User: A helical glutamate on my target, a bacterial N-acetyltransferase domain-containing protein, faces the CDR2 loop of a nanobody. How do the two proteins meet?

Target: MSPKTREAAEKGLPNALFTVTLYDKDRLIGMGRVIGDGGTVFQIVDIAVLKSYQGQGYGSLIMEHIMQYIKGVAVESTYVSLIADYPADKLYTKFGFIPTEPDSGGMYIKY

Starting nanobody: QVKLEESGGGLVQAGGSLRLSCAASERTVVNYLMAWFRQAPGAEREFVAVISPLGGFTYYADSVKGRFTISRDNAKVTVYLQMNNLKREDTAVYFCAVQVSRIRLEPAEEYDYWGQGTQVTVSS

Backbone model:
């Protein structure tokens, strides 16, 4: 997960459609967010589990919550996307996500 | 509000098995973590097991791992606890619970809805 400045986080986090946070006691160990317009396009962002907690199913736990939220709000023609950092693409394939290649690819600019 | 109703408790001999059920009043519960806790007389509520909304993630207290299995049937909006090789120390009131907000698996205070409980008594 890419680090975010305080300014970007303060602007962006209140506007998420859905946020999942996972704690071990008081320590935040995982998260995921859904952004979008609430109907036509959703993007799953900030899926992360702390390195020492990886490999224990927590990514799937987070994704299950996200997918149940989306199932509750999605309608015909709703499009849900994400950018998968390898090797996390196998996690997302389990939930039905399909690579966009060769028809399209991901593109980015970082400020 | 969400109502949770446990059933399946009773008296069982040590080494025996018992299956608890917890039915939820609202279909929305299929979207949330469901857990079992237990409370022996004079003790605090103790985490037993938790299951994710789709059942792909489960997590158990060390004291029950390998003997208890949590599962759910979202068509029936029901969570189960299969308890095998029961011991006297498993005697307690068992509660099901639902967590709707942030995920903190073990602390009882992080669970939002609770059933009334069902008694499990293991005789020697």
């Amino acid at each position: 997960m890419s680090p975010k400045t305080r300014e970007a986080a303060e602007k962006g986090l209140p506007n998420a459609l859905f946020t999942v946070t996972l704690y071990d006691k008081d320590r935040l160990i995982g998260m995921g967010r859904v952004i979008g317009d609430g109907g036509t396009v959703f993007q799953i962002v900030d899926i992360a589990v702390l390195k020492s907690y990886q490999g224990q199913g927590y990514g799937s736990l987070i994704m299950e919550h996200i997918m149940q939220y989306i199932k509750g709000v999605a309608v015909e023609s709703t499009y849900v996307s994400l950018i998968a950092d390898y090797p996390a693409d196998k996690l997302y394939t389990k939930f039905g996500f399909i690579p966009t290649e060769p028809d399209s690819g991901g593109m980015y600019i970082k400020y | 509000q969400v109502k949770l109703e446990e059933s399946g408790g009773g008296l069982v001999q040590a080494g025996g098995s018992l299956r608890l059920s917890c039915a939820a009043s609202e279909r929305t519960v299929v979207n949330y973590l469901m857990a079992w806790f237990r409370q022996a007389p004079g003790a605090e509520r103790e985490f037993v097991a938790v299951i994710s909304p789709l059942g792909g993630f489960t997590y158990y207290a060390d004291s029950v791992k390998g003997r208890f299995t949590i599962s759910r049937d979202n068509a029936k909006v029901t969570v189960y606890l299969q308890m095998n090789n029961l011991k006297r120390e498993d005697t307690a009131v068992y509660f099901c619970a639902v967590q709707v907000s942030r995920i903190r698996l073990e602390p009882a205070e992080e669970y939002d809805y609770w059933g009334q409980g069902t008694q499990v008594t293991v005789s020697s």

Expert: That glutamate is E64, numbering each chain sequentially rather than by an antibody scheme. It hydrogen-bonds with binder S52 and the backbone of L54, G55 and G56. CDR1 meets target H65 and Q68, while CDR3 pairs with the target strand at T21 and Y23. All structures and outcomes here are computed, not measured.

User: What does the swap E110->G do to the nanobody?

Expert: Predicted binding is stronger, and this mutant becomes the parent sequence, on which further swaps are made. Neither residue at this CDR3 position keeps a steady contact with the target, so the contacts do not explain the gain.

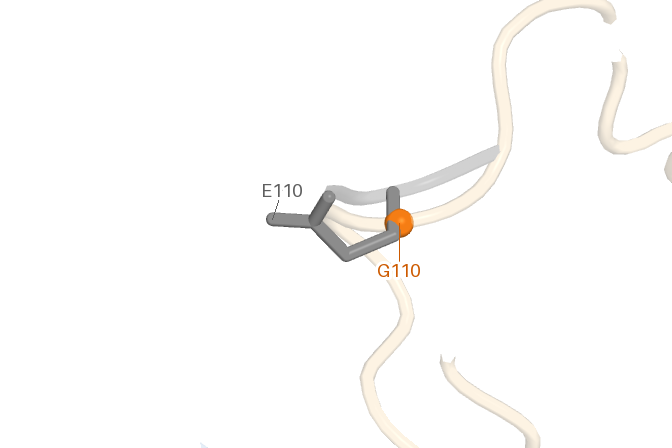
E110->G, with the old side chain gray and the new residue orange; target residues, blue in close-ups, are too distant to appear. The close-ups each come from a single predicted structure, whose polar contacts are dashed; the discussion ignores those that don't recur across predictions.

User: How about I103->L?

Expert: Predicted affinity is about the same, so I103 stays. Both side chains nestle against target V20, T21, L22, L61 and H65, with backbone hydrogen bonds to T21 and Y23. Binder L105 gains contact with target L22, while binder R104 loses its salt bridge to target D26. This largely hydrophobic patch seems to accept either isomer.

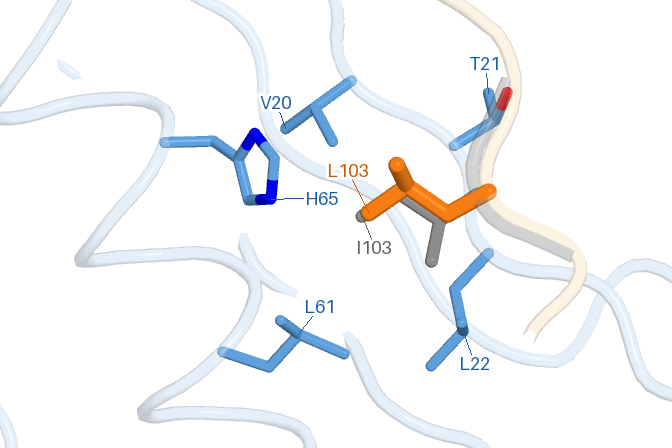
I103->L among target V20, T21, L22, L61 and H65.

User: And L54->K, in CDR2?

Expert: This mutant is expected to be a far weaker binder. Leucine rests against target E64 and Q68 while its backbone bonds to E64. With lysine, no reliable binding arrangement emerges. A positive charge might look suited to a neighbouring glutamate, but leucine's nonpolar bulk probably matters more.

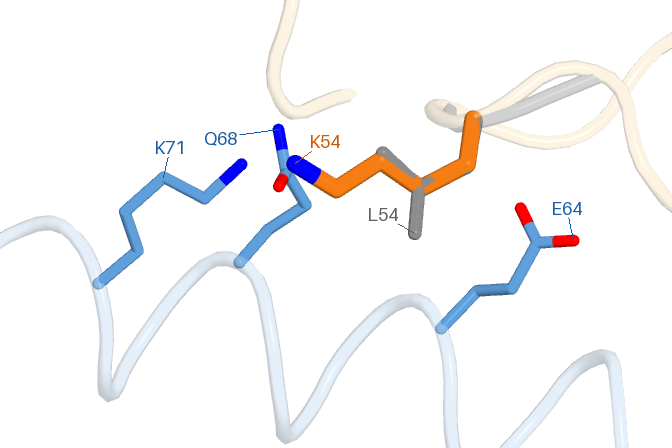
L54->K laid onto the parent's pose, with target E64, Q68 and K71.

User: What happens with I103->F?

Expert: Predicted affinity falls sharply. Isoleucine fits between the target's strand and its helical residues L61 and H65, whereas the mutant cannot be placed with confidence. Since leucine is tolerated, the likely problem is the size and rigidity of the aromatic ring.

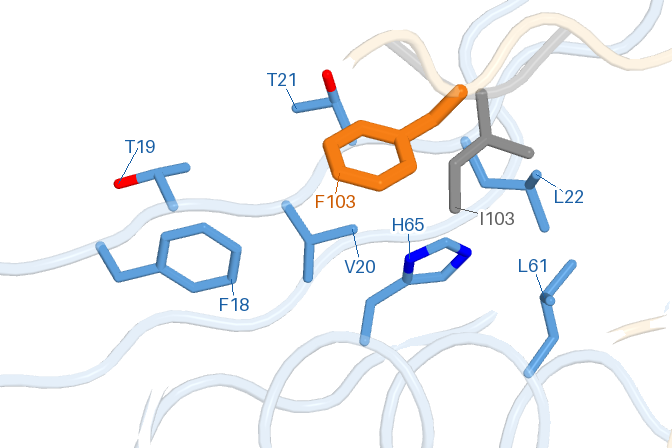
I103->F with target residues including V20, L22, L61 and H65.

User: What about G55->D?

Expert: Predicted binding is much weaker. Glycine only grazes target E64 in this parent, yet the mutant has no dependable pose. Aspartate could repel the glutamate, or any side chain might disturb this turn of CDR2.

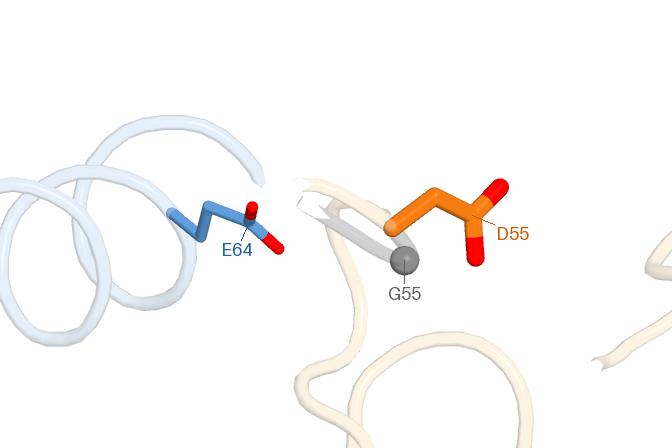
G55->D superimposed on the parent's pose beside target E64.

User: How does L54->T fare?

Expert: The modelled interface deteriorates badly. Leucine's packing against target E64 and Q68 gives way to an uncertain placement. Threonine is shorter and more polar, so it may cover that stretch of helix poorly.

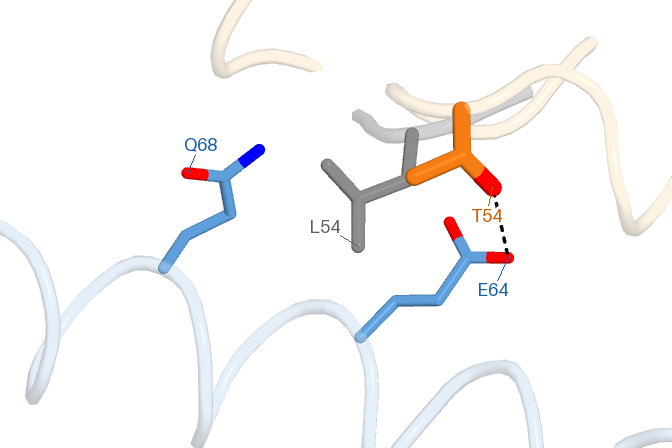
L54->T next to target E64 and Q68.

User: What does R102->A do?

Expert: Predicted affinity rises, and the swap joins E110->G in the parent sequence. Alanine lies against target Y23 as arginine does, which suggests that this CDR3 contact needs no long, charged side chain. The gain comes although binder I103 stops packing against target T21 and binder R104 loses its salt bridge to target D26, so the contacts alone do not account for it.

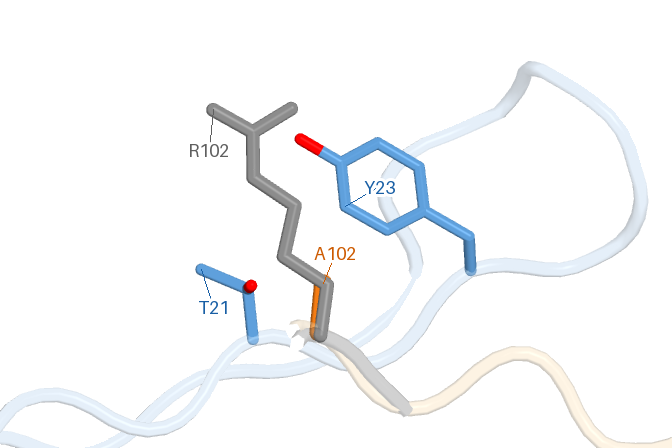
R102->A beside target T21 and Y23.

User: And R104->Y?

Expert: The mutant is expected to be a weaker binder, so R104 stays. In the current parent, arginine leans on target Y23 and hydrogen-bonds to the backbone of target K25. Tyrosine keeps the Y23 contact but loses that bond, which plausibly explains the decline.

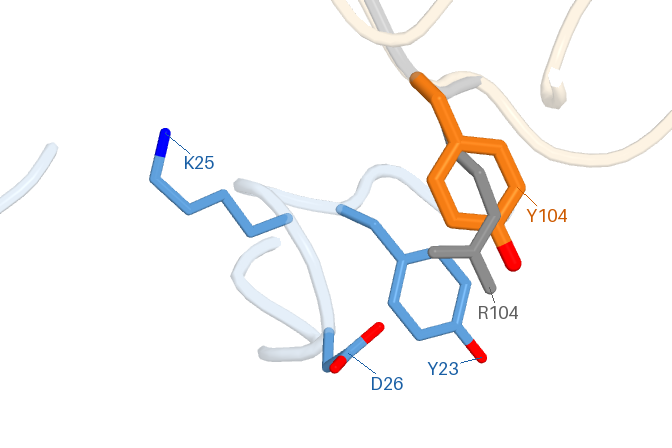
R104->Y with target Y23, K25 and D26.

User: What comes of G55->Y?

Expert: Predicted affinity falls steeply. The glycine backbone hydrogen-bonds to target E64 in this parent, and with tyrosine the nanobody finds no convincing position. Tyrosine is uncharged, so repulsion cannot explain both this and the aspartate result. Crowding or backbone strain fits better.

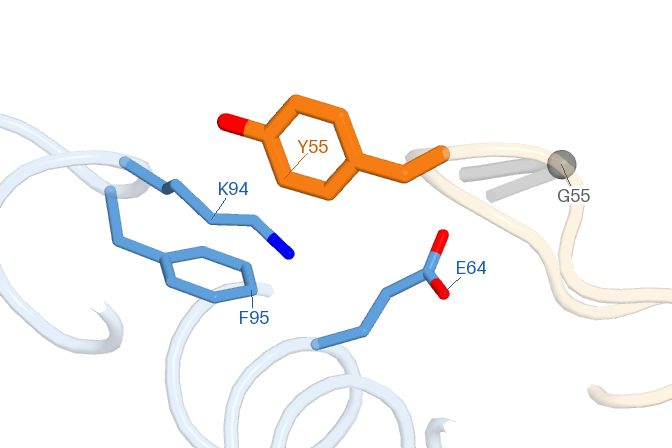
G55->Y near target E64, K94 and F95.

User: How about V100->I?

Expert: Predicted binding is essentially unchanged, and valine stays. Neither residue makes lasting contact with the target from this CDR3 position, so the extra methylene group apparently has little to offer.

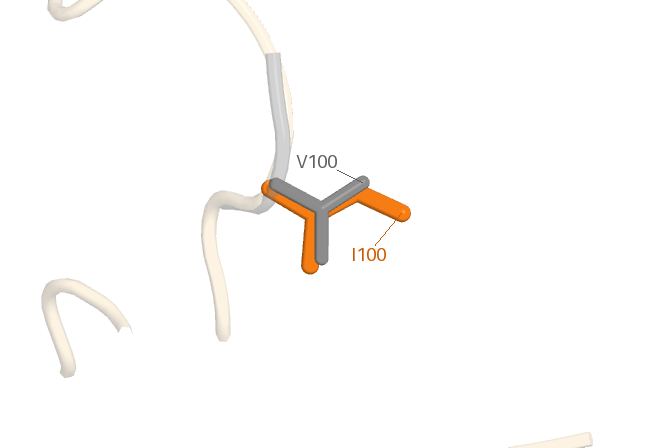
V100->I, with no target residue near enough to draw.

User: And its neighbour, S101->G?

Expert: The modelled interface improves, and the parent sequence now carries E110->G + R102->A + S101->G. Neither serine nor glycine touches the target steadily. Glycine's backbone freedom might help CDR3 settle against the target strand, but the contacts offer no direct explanation.

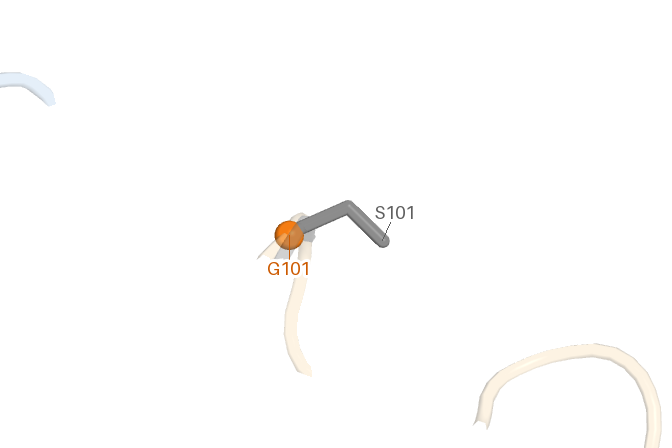
S101->G, with no target residue within drawing range.

User: What does V30->P do in CDR1?

Expert: Predicted affinity holds about level, so the parent keeps valine. Its backbone hydrogen bond to target Q68 gives way to a glancing touch from proline. That bond may contribute little, or proline's rigidity may offset its loss.

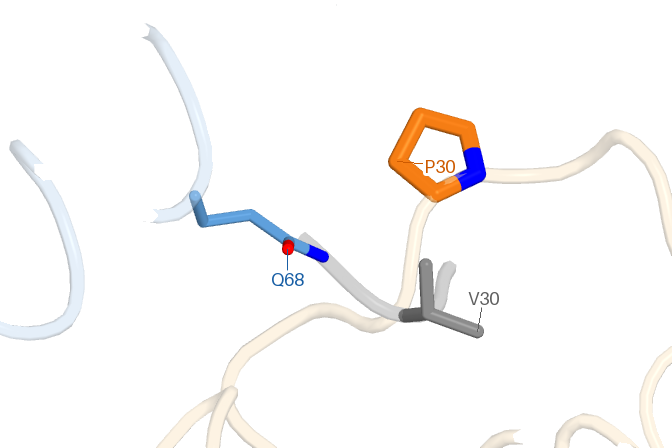
V30->P by target Q68, with the old binder laid onto the new pose.

User: What if V100->I is made on this parent, with G101 beside it?

Expert: Again the mutant is expected to bind about as well as its parent, and it is not kept. With either serine or glycine next door, neither valine nor isoleucine engages the target consistently.

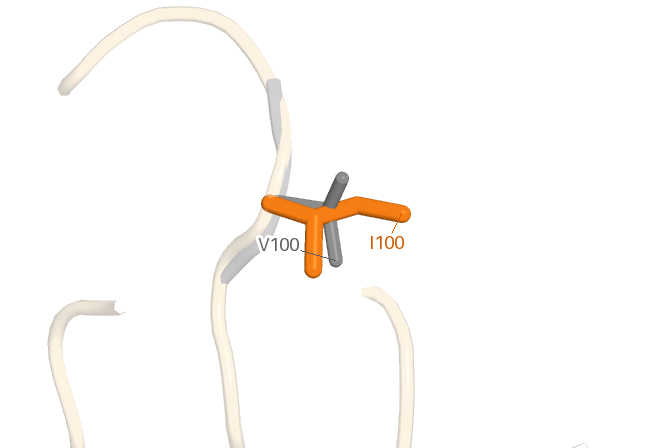
V100->I in the G101 parent, with no target residue close enough to show.

User: What about L54->I?

Expert: The modelled interface is about as good as before, and leucine stays. Isoleucine preserves the backbone bond to target E64 and the packing against E64 and Q68, though binder N31 loses its hydrogen bond to Q68. Set beside lysine and threonine, this suggests that the position needs a hydrophobic side chain of roughly leucine's size.

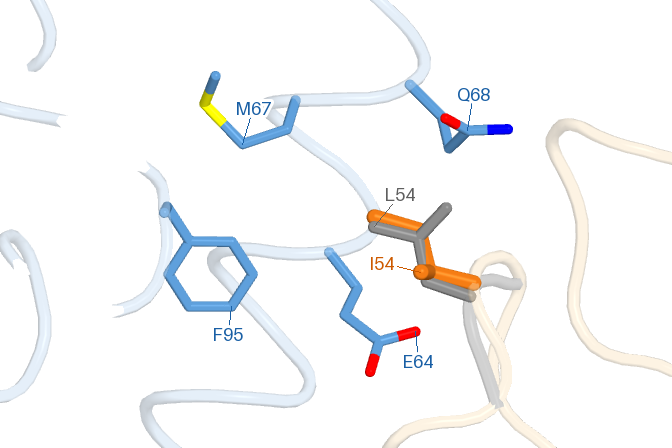
L54->I among target E64, M67, Q68 and F95.

User: How does L33->K turn out?

Expert: Predicted binding is far weaker. Leucine in CDR1 sits against target H65, which lysine only brushes. Binder V30 and N31 lose their hydrogen bonds to target Q68, and N31 loses its packing there too. New contacts, from binder V30 and P53 to target Q68 and from binder F57 to target S60, do not compensate. A charge in place of nonpolar packing probably shifts how CDR1 meets the helix.

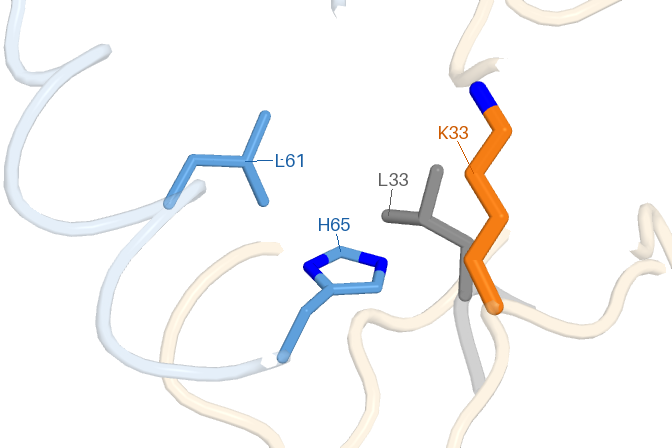
L33->K beside target L61 and H65.

User: And G55->S?

Expert: The modelled interface deteriorates severely. The parent's backbone bond to target E64 is replaced by a complex too uncertain to describe. Even small serine behaves like aspartate and tyrosine, so the turn probably needs a backbone shape or a close approach that glycine alone allows.

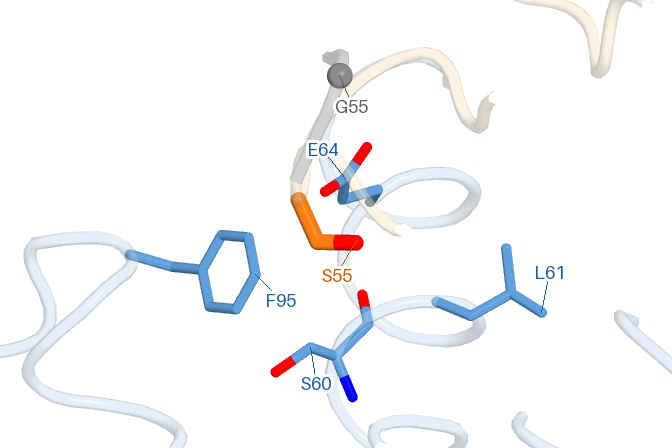
G55->S placed on the parent's pose, with target S60, L61, E64 and F95.

User: What does R104->G do?

Expert: This mutant is expected to be a much weaker binder. Glycine removes the side chain that reaches target Y23 and the K25 backbone, and no trustworthy pose remains. Tyrosine retains the Y23 contact and costs less, which suggests that both packing and hydrogen bonding matter, although added flexibility could also contribute.

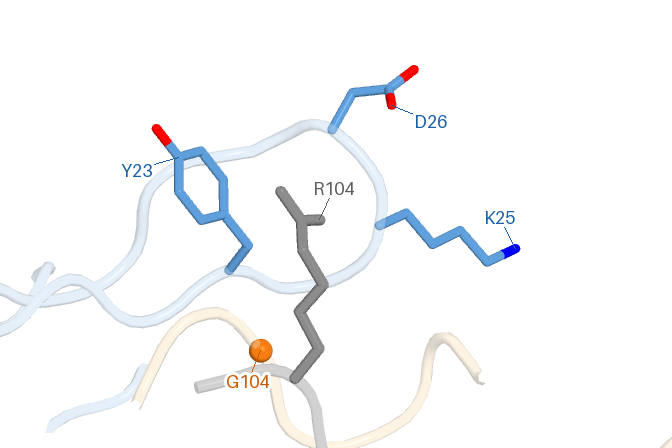
R104->G near target Y23, K25 and D26.

User: Which design comes out best overall?

Expert: The one carrying S101->G + R102->A + E110->G. Its predicted binding is far stronger than that of the starting nanobody, and its interface is modelled with confidence.

Final sequence: QVKLEESGGGLVQAGGSLRLSCAASERTVVNYLMAWFRQAPGAEREFVAVISPLGGFTYYADSVKGRFTISRDNAKVTVYLQMNNLKREDTAVYFCAVQVGAIRLEPAEGYDYWGQGTQVTVSS

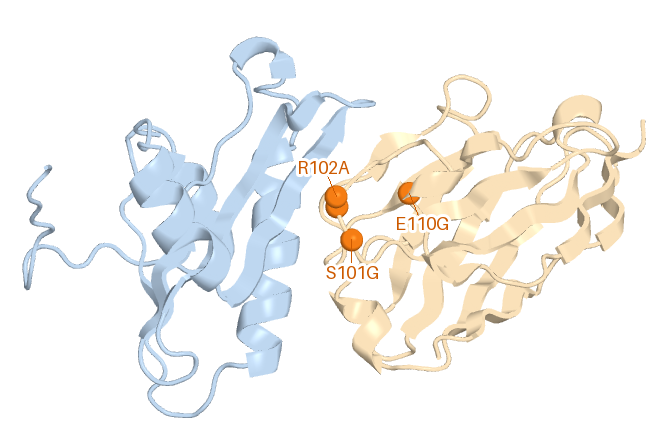
The final complex, with the target pale blue, the binder pale orange and the swapped residues G101, A102 and G110 as orange spheres.

User: So what does this target want from a binder?

Expert: The predictions favor a CDR2 turn that surrounds target E64 with hydrogen bonds, from binder S52 and the backbone of positions 54 to 56. That turn does best with glycine at 55 and leucine or isoleucine at 54. Along the same helix, binder L33 and P53 cover target H65, binder N31 bonds to target Q68, and binder F57 lies against target G57, Y58 and L61, though of these binder residues only L33 is tested by a swap.

In CDR3, they favor isoleucine or leucine at 103, filling the patch between helix and strand while its backbone pairs with target T21 and Y23. Arginine at 104 supplies both packing on target Y23 and a bond to the K25 backbone. Small residues are preferred at binder positions 101, 102 and 110, for reasons the contacts leave open.

The binder swaps to avoid, by these predictions, are adding a side chain at 55, lysine at 33 or 54, threonine at 54, phenylalanine at 103, and tyrosine or especially glycine at 104.